Editing a nanobody against a carboxypeptidase regulatory-like domain protein

The target was a carboxypeptidase regulatory-like domain-containing protein from Planctomycetaceae.

Target sequence: MITGRISGWMLCLVVLALGCGASEDEGKLPVVPASGTITVPGMETAGLTLLFLPADTTNTNAWSTVGADGRFDISTYDPGDGAAVGKYKVIISGGEGPLPEDDPRLAKIPAQYKDRDQTSWEIEITSDADSNHFDLSVE

Starting nanobody, numbered sequentially along the chain: QVQLVESGGGLVQAEGSLRLSCLVSGDTFRLYFPGWYRQAPGKQREFVARINPLGETYYADSVRGRFTISKDNSKKTLYLQMGSLQPEDTAVYYCRLSFGDEYWGQGTQVTVSS

This is the structural model for those sequences.
């Protein structure tokens, strides 16, 4: 394995681009690509954050930032890499992504979709990546 | 169980600099969304900065260009480098971890004198 031994000040900036792999904890779970769409009637959803909260506590949290047209790709360790196989509850959150916490859209979303214990959104990620496409709707 | 301990607050002259630290207990620090918030006397707590697990950073307009958030996953530590400090930056500064649930530190006082 080439570790990319870095000397000099310029190379420290490159290390930031490597995602700090050399100093991070080992123990990454295998992940499977997963994606979907979210619809909130009457609302543009781009920029909202979705949190994927695993039912199995040995699995790792995943998240997504909603893109154009309500599409999202799930991330765990790298952009769009998916999540570990298992079941997840899904919520919308405002305190994690690029949007201001006082974004008026968050106030208009029903509280159940922002609460781990109340959300009706559940998905199951399987080892078959082609089946990992989920459509979420706020009623 | 997650616990957060802030340090690095104090008294500093205007235009000065200060670095805050937040030490986090727990095994999953790198997977949380850590951030800094502050509360000035008589005001509501307000967002200062946050960083996501991929290292992307977000700032309140009032601090952009002057403050830098960073983290060290191996030390389970969140940082806030504060530069060009002004009296209006005087507040109690809190670190926060979020992922569905949220956890807060006890806060550290920053006082900027003229």
């Amino acid at each position: 394995m080439i570790t990319g031994r870095i000397s000099g000040w310029m190379l420290c900036l490159v290390v930031l681009a490597l995602g700090c792999g050399a100093s991070e904890d080992e123990g990454k779970l295998p992940v499977v690509p997963a994606s979907g769409t979210i619809t909130v009637p009457g609302m543009e959803t781009a920029g909202l954050t979705l949190l994927f909260l695993p039912a199995d506590t040995t699995n790792t949290n995943a998240w997504s930032t909603v893109g154009a047209d309500g599409r999202f790709d799930i991330s765990t360790y790298d952009p769009g890499d998916g999540a570990a196989v298992g079941k997840y509850k899904v919520i919308i959150s405002g305190g994690e992504g690029p949007l201001p916490e006082d974004d008026p859209r968050l106030a208009k979303i029903p509280a159940q979709y922002k609460d781990r214990d109340q959300t009706s959104w559940e998905i199951e990620i399987t080892s078959d990546a082609d089946s990992n496409h989920f459509d979420l709707s706020v009623e | 169980q997650v616990q957060l301990v802030e340090s690095g607050g104090g008294l500093v002259q205007a235009e000065g600099s200060l670095r805050l630290s937040c030490l986090v207990s727990g095994d999953t620090f790198r997977l949380y969304f850590p951030g800094w918030y502050r509360q000035a006397p008589g005001k509501q707590r307000e967002f200062v900065a946050r960083i996501n697990p991929l290292g992307e950073t977000y700032y309140a307009d009032s601090v952009r260009g002057r403050f830098t958030i960073s983290k060290d996953n191996s030390k389970k530590t969140l940082y806030l480098q504060m530069g060009s400090l002004q009296p209006e930056d005087t507040a109690v500064y809190y670190c926060r971890l979020s992922f569905g649930d949220e956890y807060w530190g006890q806060g550290t006082q920053v006082t900027v004198s003229s």

The structures and binding outcomes here are all computed predictions, with no measured affinities behind them.

Trial 1 changed the binder's F to L at position 33 and R to L at position 50. Predicted binding strength shrank sharply, and the variant could not be placed reliably on the target. In CDR1, F33 had rested against the target's W63 and E96. In CDR2, R50 had hydrogen bonded to the target's backbone at G95, G97 and L99 and formed a salt bridge with its E101. Either edit could have been responsible, and neither was kept.

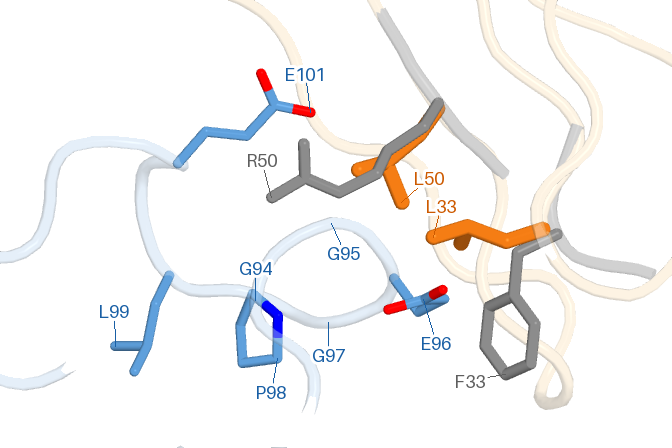
R to L at 50 and F to L at 33, laid onto the earlier pose near target G95, E96 and E101, with old side chains gray, new ones orange and target residues blue. Only one of the repeated predictions is pictured each time, with dashes for its possible hydrogen bonds; some don't hold up in repeat predictions, and the text doesn't count them.

Trial 2 made R to D at position 30, L to H at 54, E to S at 56 and G to P at 100. With these edits, binding was likely to be much poorer, and no dependable pose emerged. Acid now replaced the partner of the target's D25, and polar histidine replaced a leucine lying against the target's W63, D78 and P79. Both were plausible liabilities, but neither was isolated.

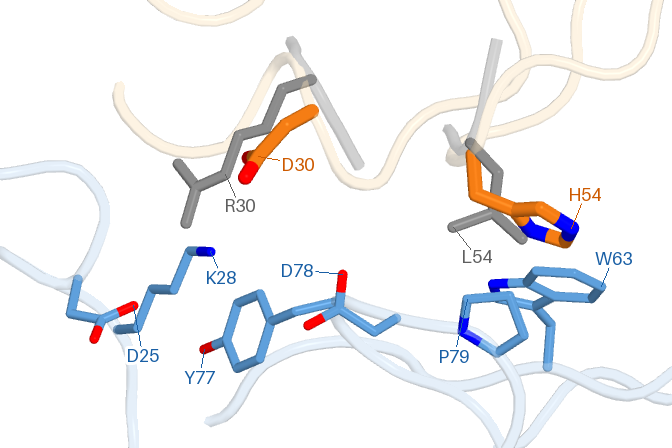
L to H at 54 and R to D at 30, with target D25, W63, D78 and P79.

Trial 3 made only F to Y at position 33. Carrying it, the binder was predicted to be severely impaired, and its placement became uncertain. Tyrosine adds just a hydroxyl, so I infer that the space by the target's W63 and E96 accommodated extra bulk or polarity poorly.

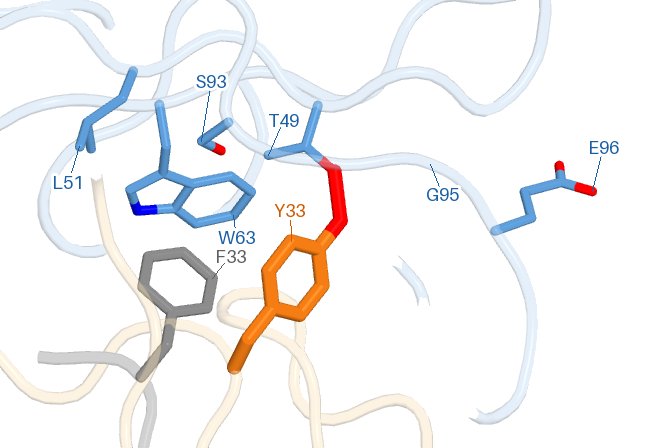
F to Y at 33, with target L51, W63 and E96.

Trial 4 made L to Y at position 31, N to L at 52, E to S at 56 and S to G at 98. Judged against the best design so far, still the starting one, the modelled hold was far looser, with no trustworthy pose. L31 had touched the target's T60, and glycine removed the hydroxyl through which S98 could bond to the target's E96. Positions 52 and 56 had no lasting contacts to lose.

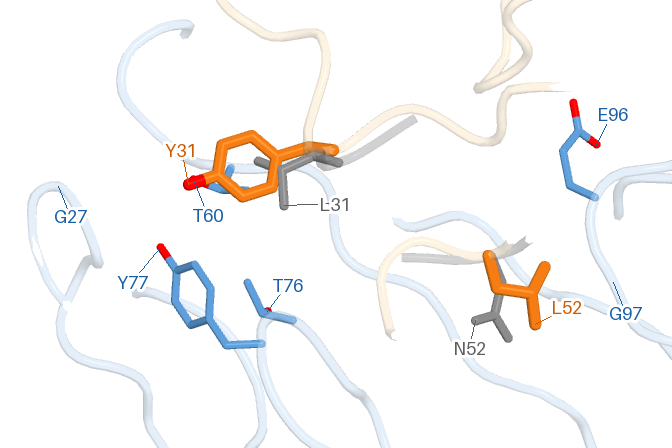
L to Y at 31 and N to L at 52, with target T60, Y77 and E96.

Trial 5 paired F to Y at position 33 with L to F at 54. The pair was predicted to make the nanobody bind far worse, again without a settled pose. The tyrosine had done as much alone, so this said little about a ring at 54.

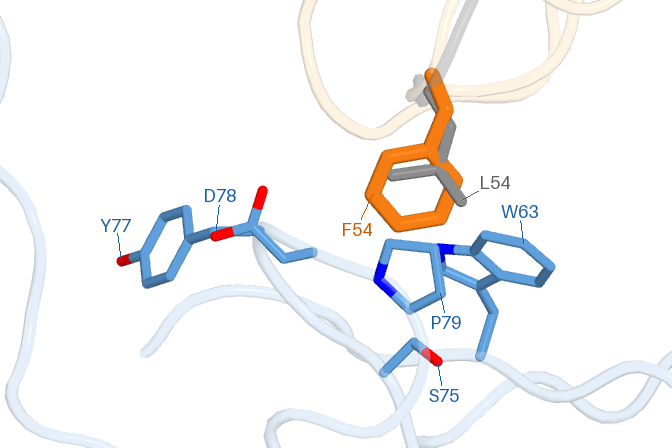
L to F at 54, with target W63, D78 and P79.

Trial 6 made N to Q at position 52, an edit predicted to be about neutral for binding. The longer amide reached the target's W63, where asparagine had made no persistent contact. That brought no clear advantage, and the starting design stayed.

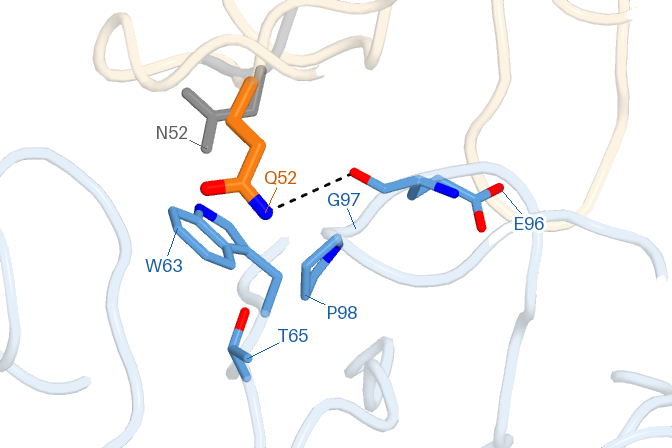
N to Q at 52, with target W63 and E96.

Trial 7 made R to H at position 30, L to S at 31, P to L at 53 and F to V at 99. Computed binding strength fell steeply, and no convincing pose remained. P53 had leaned on the target's W63, while F99 in CDR3 had covered its L51, F52, L53, N61 and A62. Valine would fill much less of that largely hydrophobic patch, though its share of the loss could not be separated.

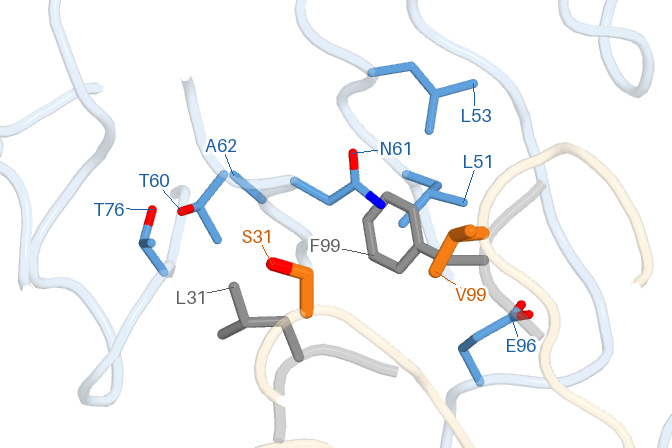
F to V at 99 and L to S at 31, with target L51, L53, T60 and N61.

Trial 8 made F to S at position 33, L to Q at 54, S to R at 98 and F to W at 99. Binding was expected to be far poorer, and the binder's position was unresolved. Two hydrophobic residues touching the target's W63 turned polar while two CDR3 residues grew, so lost packing and crowding were both possible.

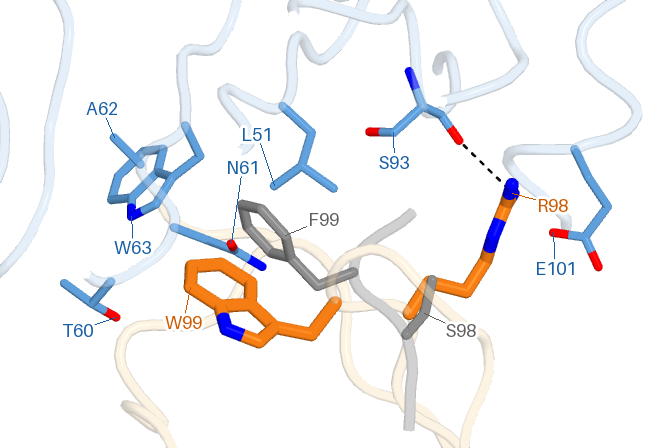
F to W at 99 and S to R at 98, with target L51, N61 and W63.

Trial 9 made F to I at position 33, L to H at 54, S to G at 98 and E to G at 102. This binder was greatly impaired in predicted binding and had no reliable pose. Isoleucine kept 33 hydrophobic without the flat ring, but the edits at 54 and 98 also altered residues touching the target's W63 and E96.

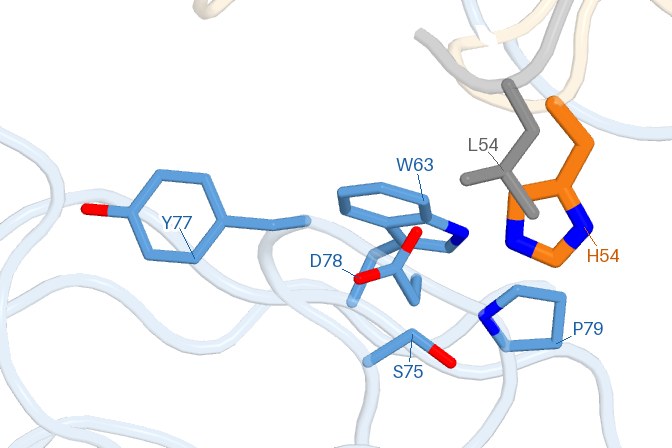
L to H at 54, laid onto the earlier pose near target W63, D78 and P79.

Trial 10 made R to Q at position 30 and Y to M at 58. The predicted hold was looser than that of the best design so far. Q30 gave up the salt bridge to the target's D25, and the binder's R50 lost its own to the target's E101. M58 touched the target's P98 but no longer G97, perhaps because a flat ring covers a glycine-proline stretch better. Neither edit was kept.

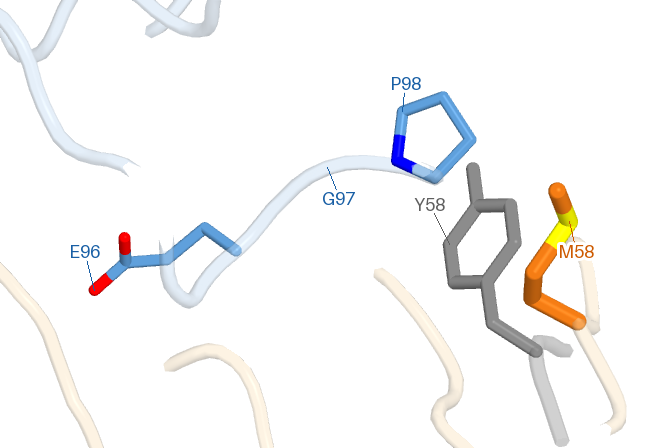
Y to M at 58, with target G97 and P98.

Trial 11 made R to A at position 30 and R to K at 96. Together they were predicted to make the nanobody bind better, and both were carried forward. The binder's K96 kept the salt bridge to the target's E101 but lost arginine's hydrogen bond to the G95 backbone. A30 made no lasting contact, and S98 packed less against the target's E96. These losses did not explain the gain, but the bridge to the target's D25 was evidently dispensable.

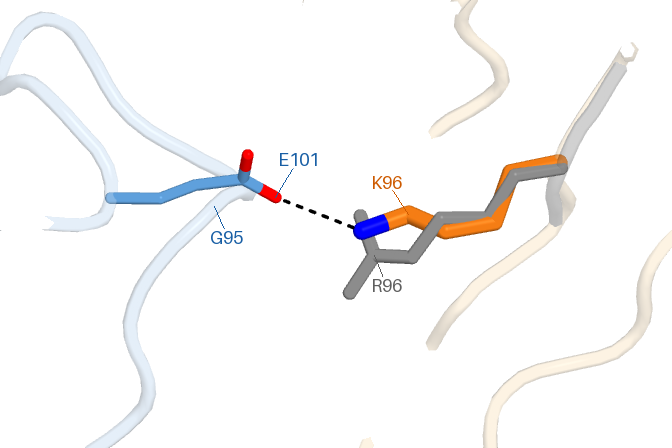
R to K at 96, with target G95 and E101.

Trial 12 made L to S at position 31 alone. It was favorable for predicted binding and joined the best design so far. Leucine had been lying against the target's T60 and Y77, whereas serine packed against its N61 and hydrogen bonded to it. A small polar side chain apparently suited this polar loop, a benefit hidden among the other edits of trial 7.

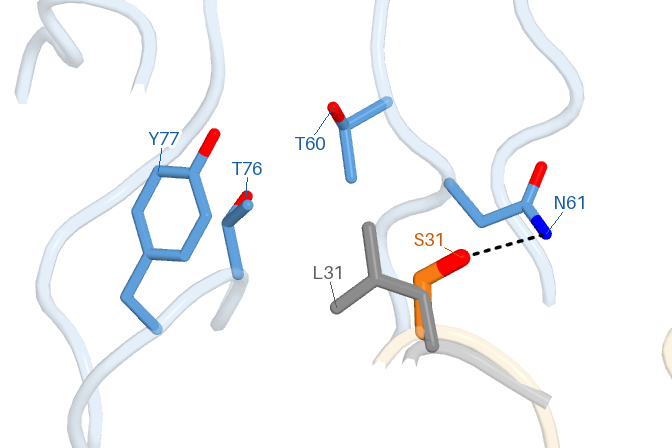
L to S at 31, with target T60, N61 and Y77.

Trial 13 made F to W at position 33 and S to G at 98. Predicted binding strength dropped heavily, leaving no credible pose. Both original residues had contacted the target's E96, so the larger ring may have crowded it, or the missing hydroxyl may have left it short of a partner.

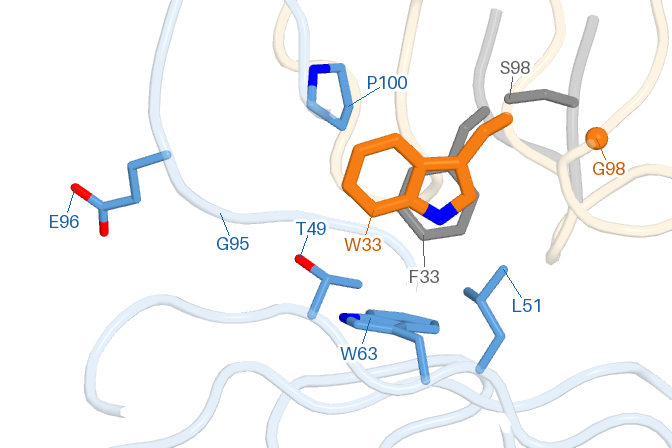
F to W at 33 and S to G at 98, with target W63 and E96.

Trial 14 made T to N at position 28, A to R at 30, P to V at 34 and R to G at 50. Binding was likely to be better, and all four were carried forward. The restored R30 now hydrogen bonded to the target's T60 and T76 backbone and lay against its Y77. Glycine at 50 surrendered all of arginine's contacts, and positions 28 and 34 had no stable ones before or after.

Elsewhere, the binder's F33 gained the target's G97, N52 gained W63 and L54 gained S75, while F99 drew away from the target's F52 and A62. Removing the bulky R50 may have let the surfaces resettle, although no edit could be credited alone. Its dispensability here also cast suspicion on position 33 in trial 1.

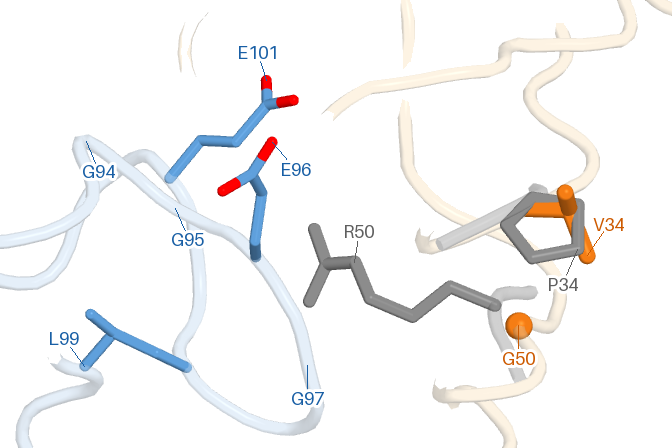
R to G at 50 and P to V at 34, with target G95, E96, G97 and E101.

Trial 15 made F to Y at position 99, leaving the binder badly impaired in predicted binding relative to the best design so far. Y99 gained hydrogen bonds to the target's backbone at F52 and A62, but left W63, and its own backbone bond switched from the target's E96 to R116. The binder's R30 and S31 also lost their hydrogen bonds to the target. Satisfying the new hydroxyl seems to have shifted the binder at a greater cost elsewhere.

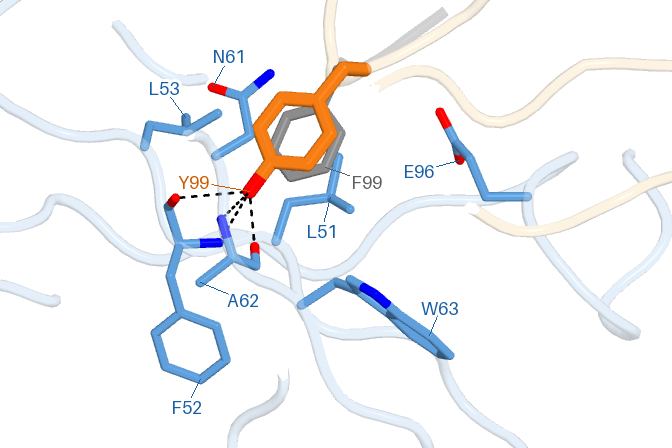
F to Y at 99, with target F52, A62, W63 and E96.

Trial 16 combined F to Y at position 99 with D to S at 101. The computed hold was far looser, this time without a dependable pose. Serine could not maintain the salt bridge from the binder's D101 to the target's R116, but the tyrosine had already caused a large drop alone.

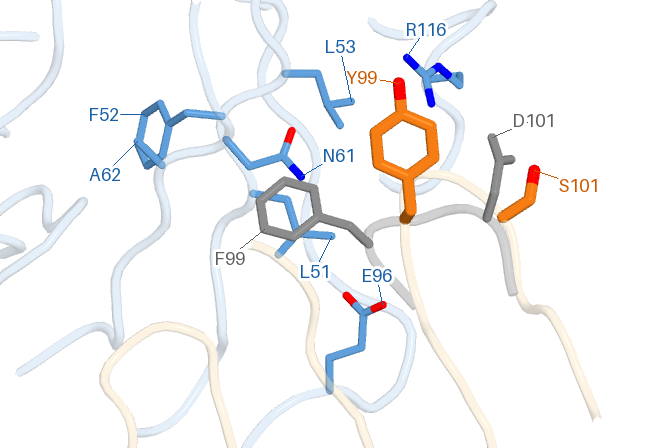
F to Y at 99 and D to S at 101, laid onto the earlier pose near target L51, L53 and R116.

Trial 17 made S to G at position 31, E to D at 56, K to R at 96 and E to D at 102. These were predicted to make the nanobody bind worse, and were dropped. G31 bonded to the target's N61 only through its backbone, and R96 merely grazed the target's E101 where lysine had formed a salt bridge. The acid at 102 now sat near the target's E96 instead of E101, still facing a like charge, and 56 stayed out of contact. The binder's R30 and Y58 lost hydrogen bonds, which a new contact between its F47 and the target's P98 apparently did not offset.

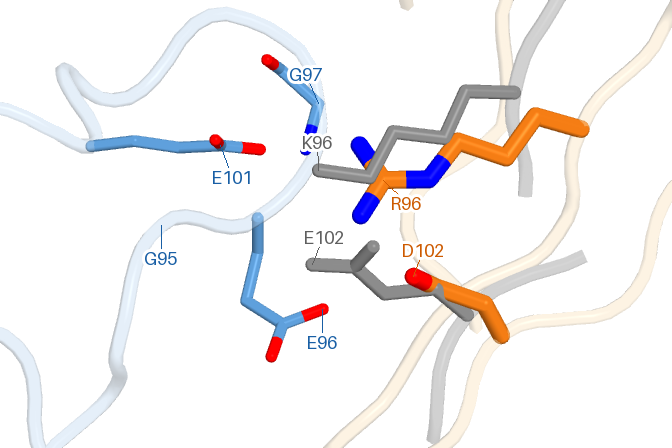
K to R at 96 and E to D at 102, with target E96 and E101.

The best design overall came from trial 14, with a confidently modelled interface and far better predicted binding than the start. It retained T to N at 28, L to S at 31, P to V at 34, R to G at 50 and R to K at 96.

Final sequence: QVQLVESGGGLVQAEGSLRLSCLVSGDNFRSYFVGWYRQAPGKQREFVAGINPLGETYYADSVRGRFTISKDNSKKTLYLQMGSLQPEDTAVYYCKLSFGDEYWGQGTQVTVSS

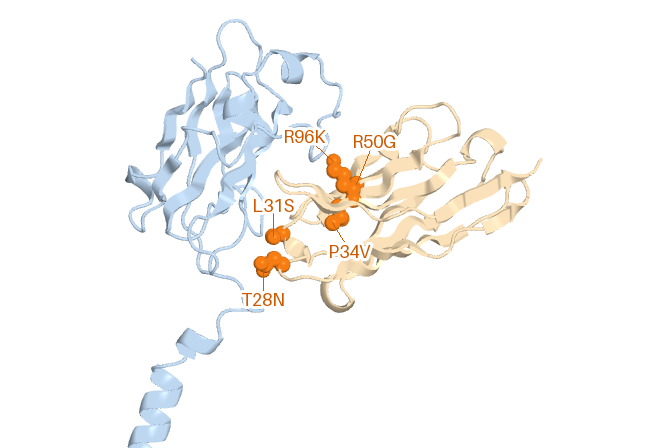
The whole final complex, with the target pale blue, the binder pale orange and side chains differing from the start as orange spheres.

The predictions favored a hydrophobic core on the target's strand residues L51, L53 and W63, carried by phenylalanines at binder positions 33 and 99, with P53 and L54 also against W63. Around it, they favored a small hydrogen-bonding serine at 31 for the target's N61. The best design also used R30 against the target's T60, T76 and Y77, Y58 over its G97 and P98, and S98 bonded to its E96. Opposite charges paired the binder's K96 with the target's E101 and the binder's D101 with the target's R116, while position 50 needed no side chain in that setting. Apart from S31, support for these surrounding choices came from contacts and combined edits.

The clearest thing to avoid was tyrosine at 33 or 99, as each alone sharply reduced predicted binding. Every other replacement of those phenylalanines, and every replacement of L54 or S98, also fared badly, though always alongside other edits.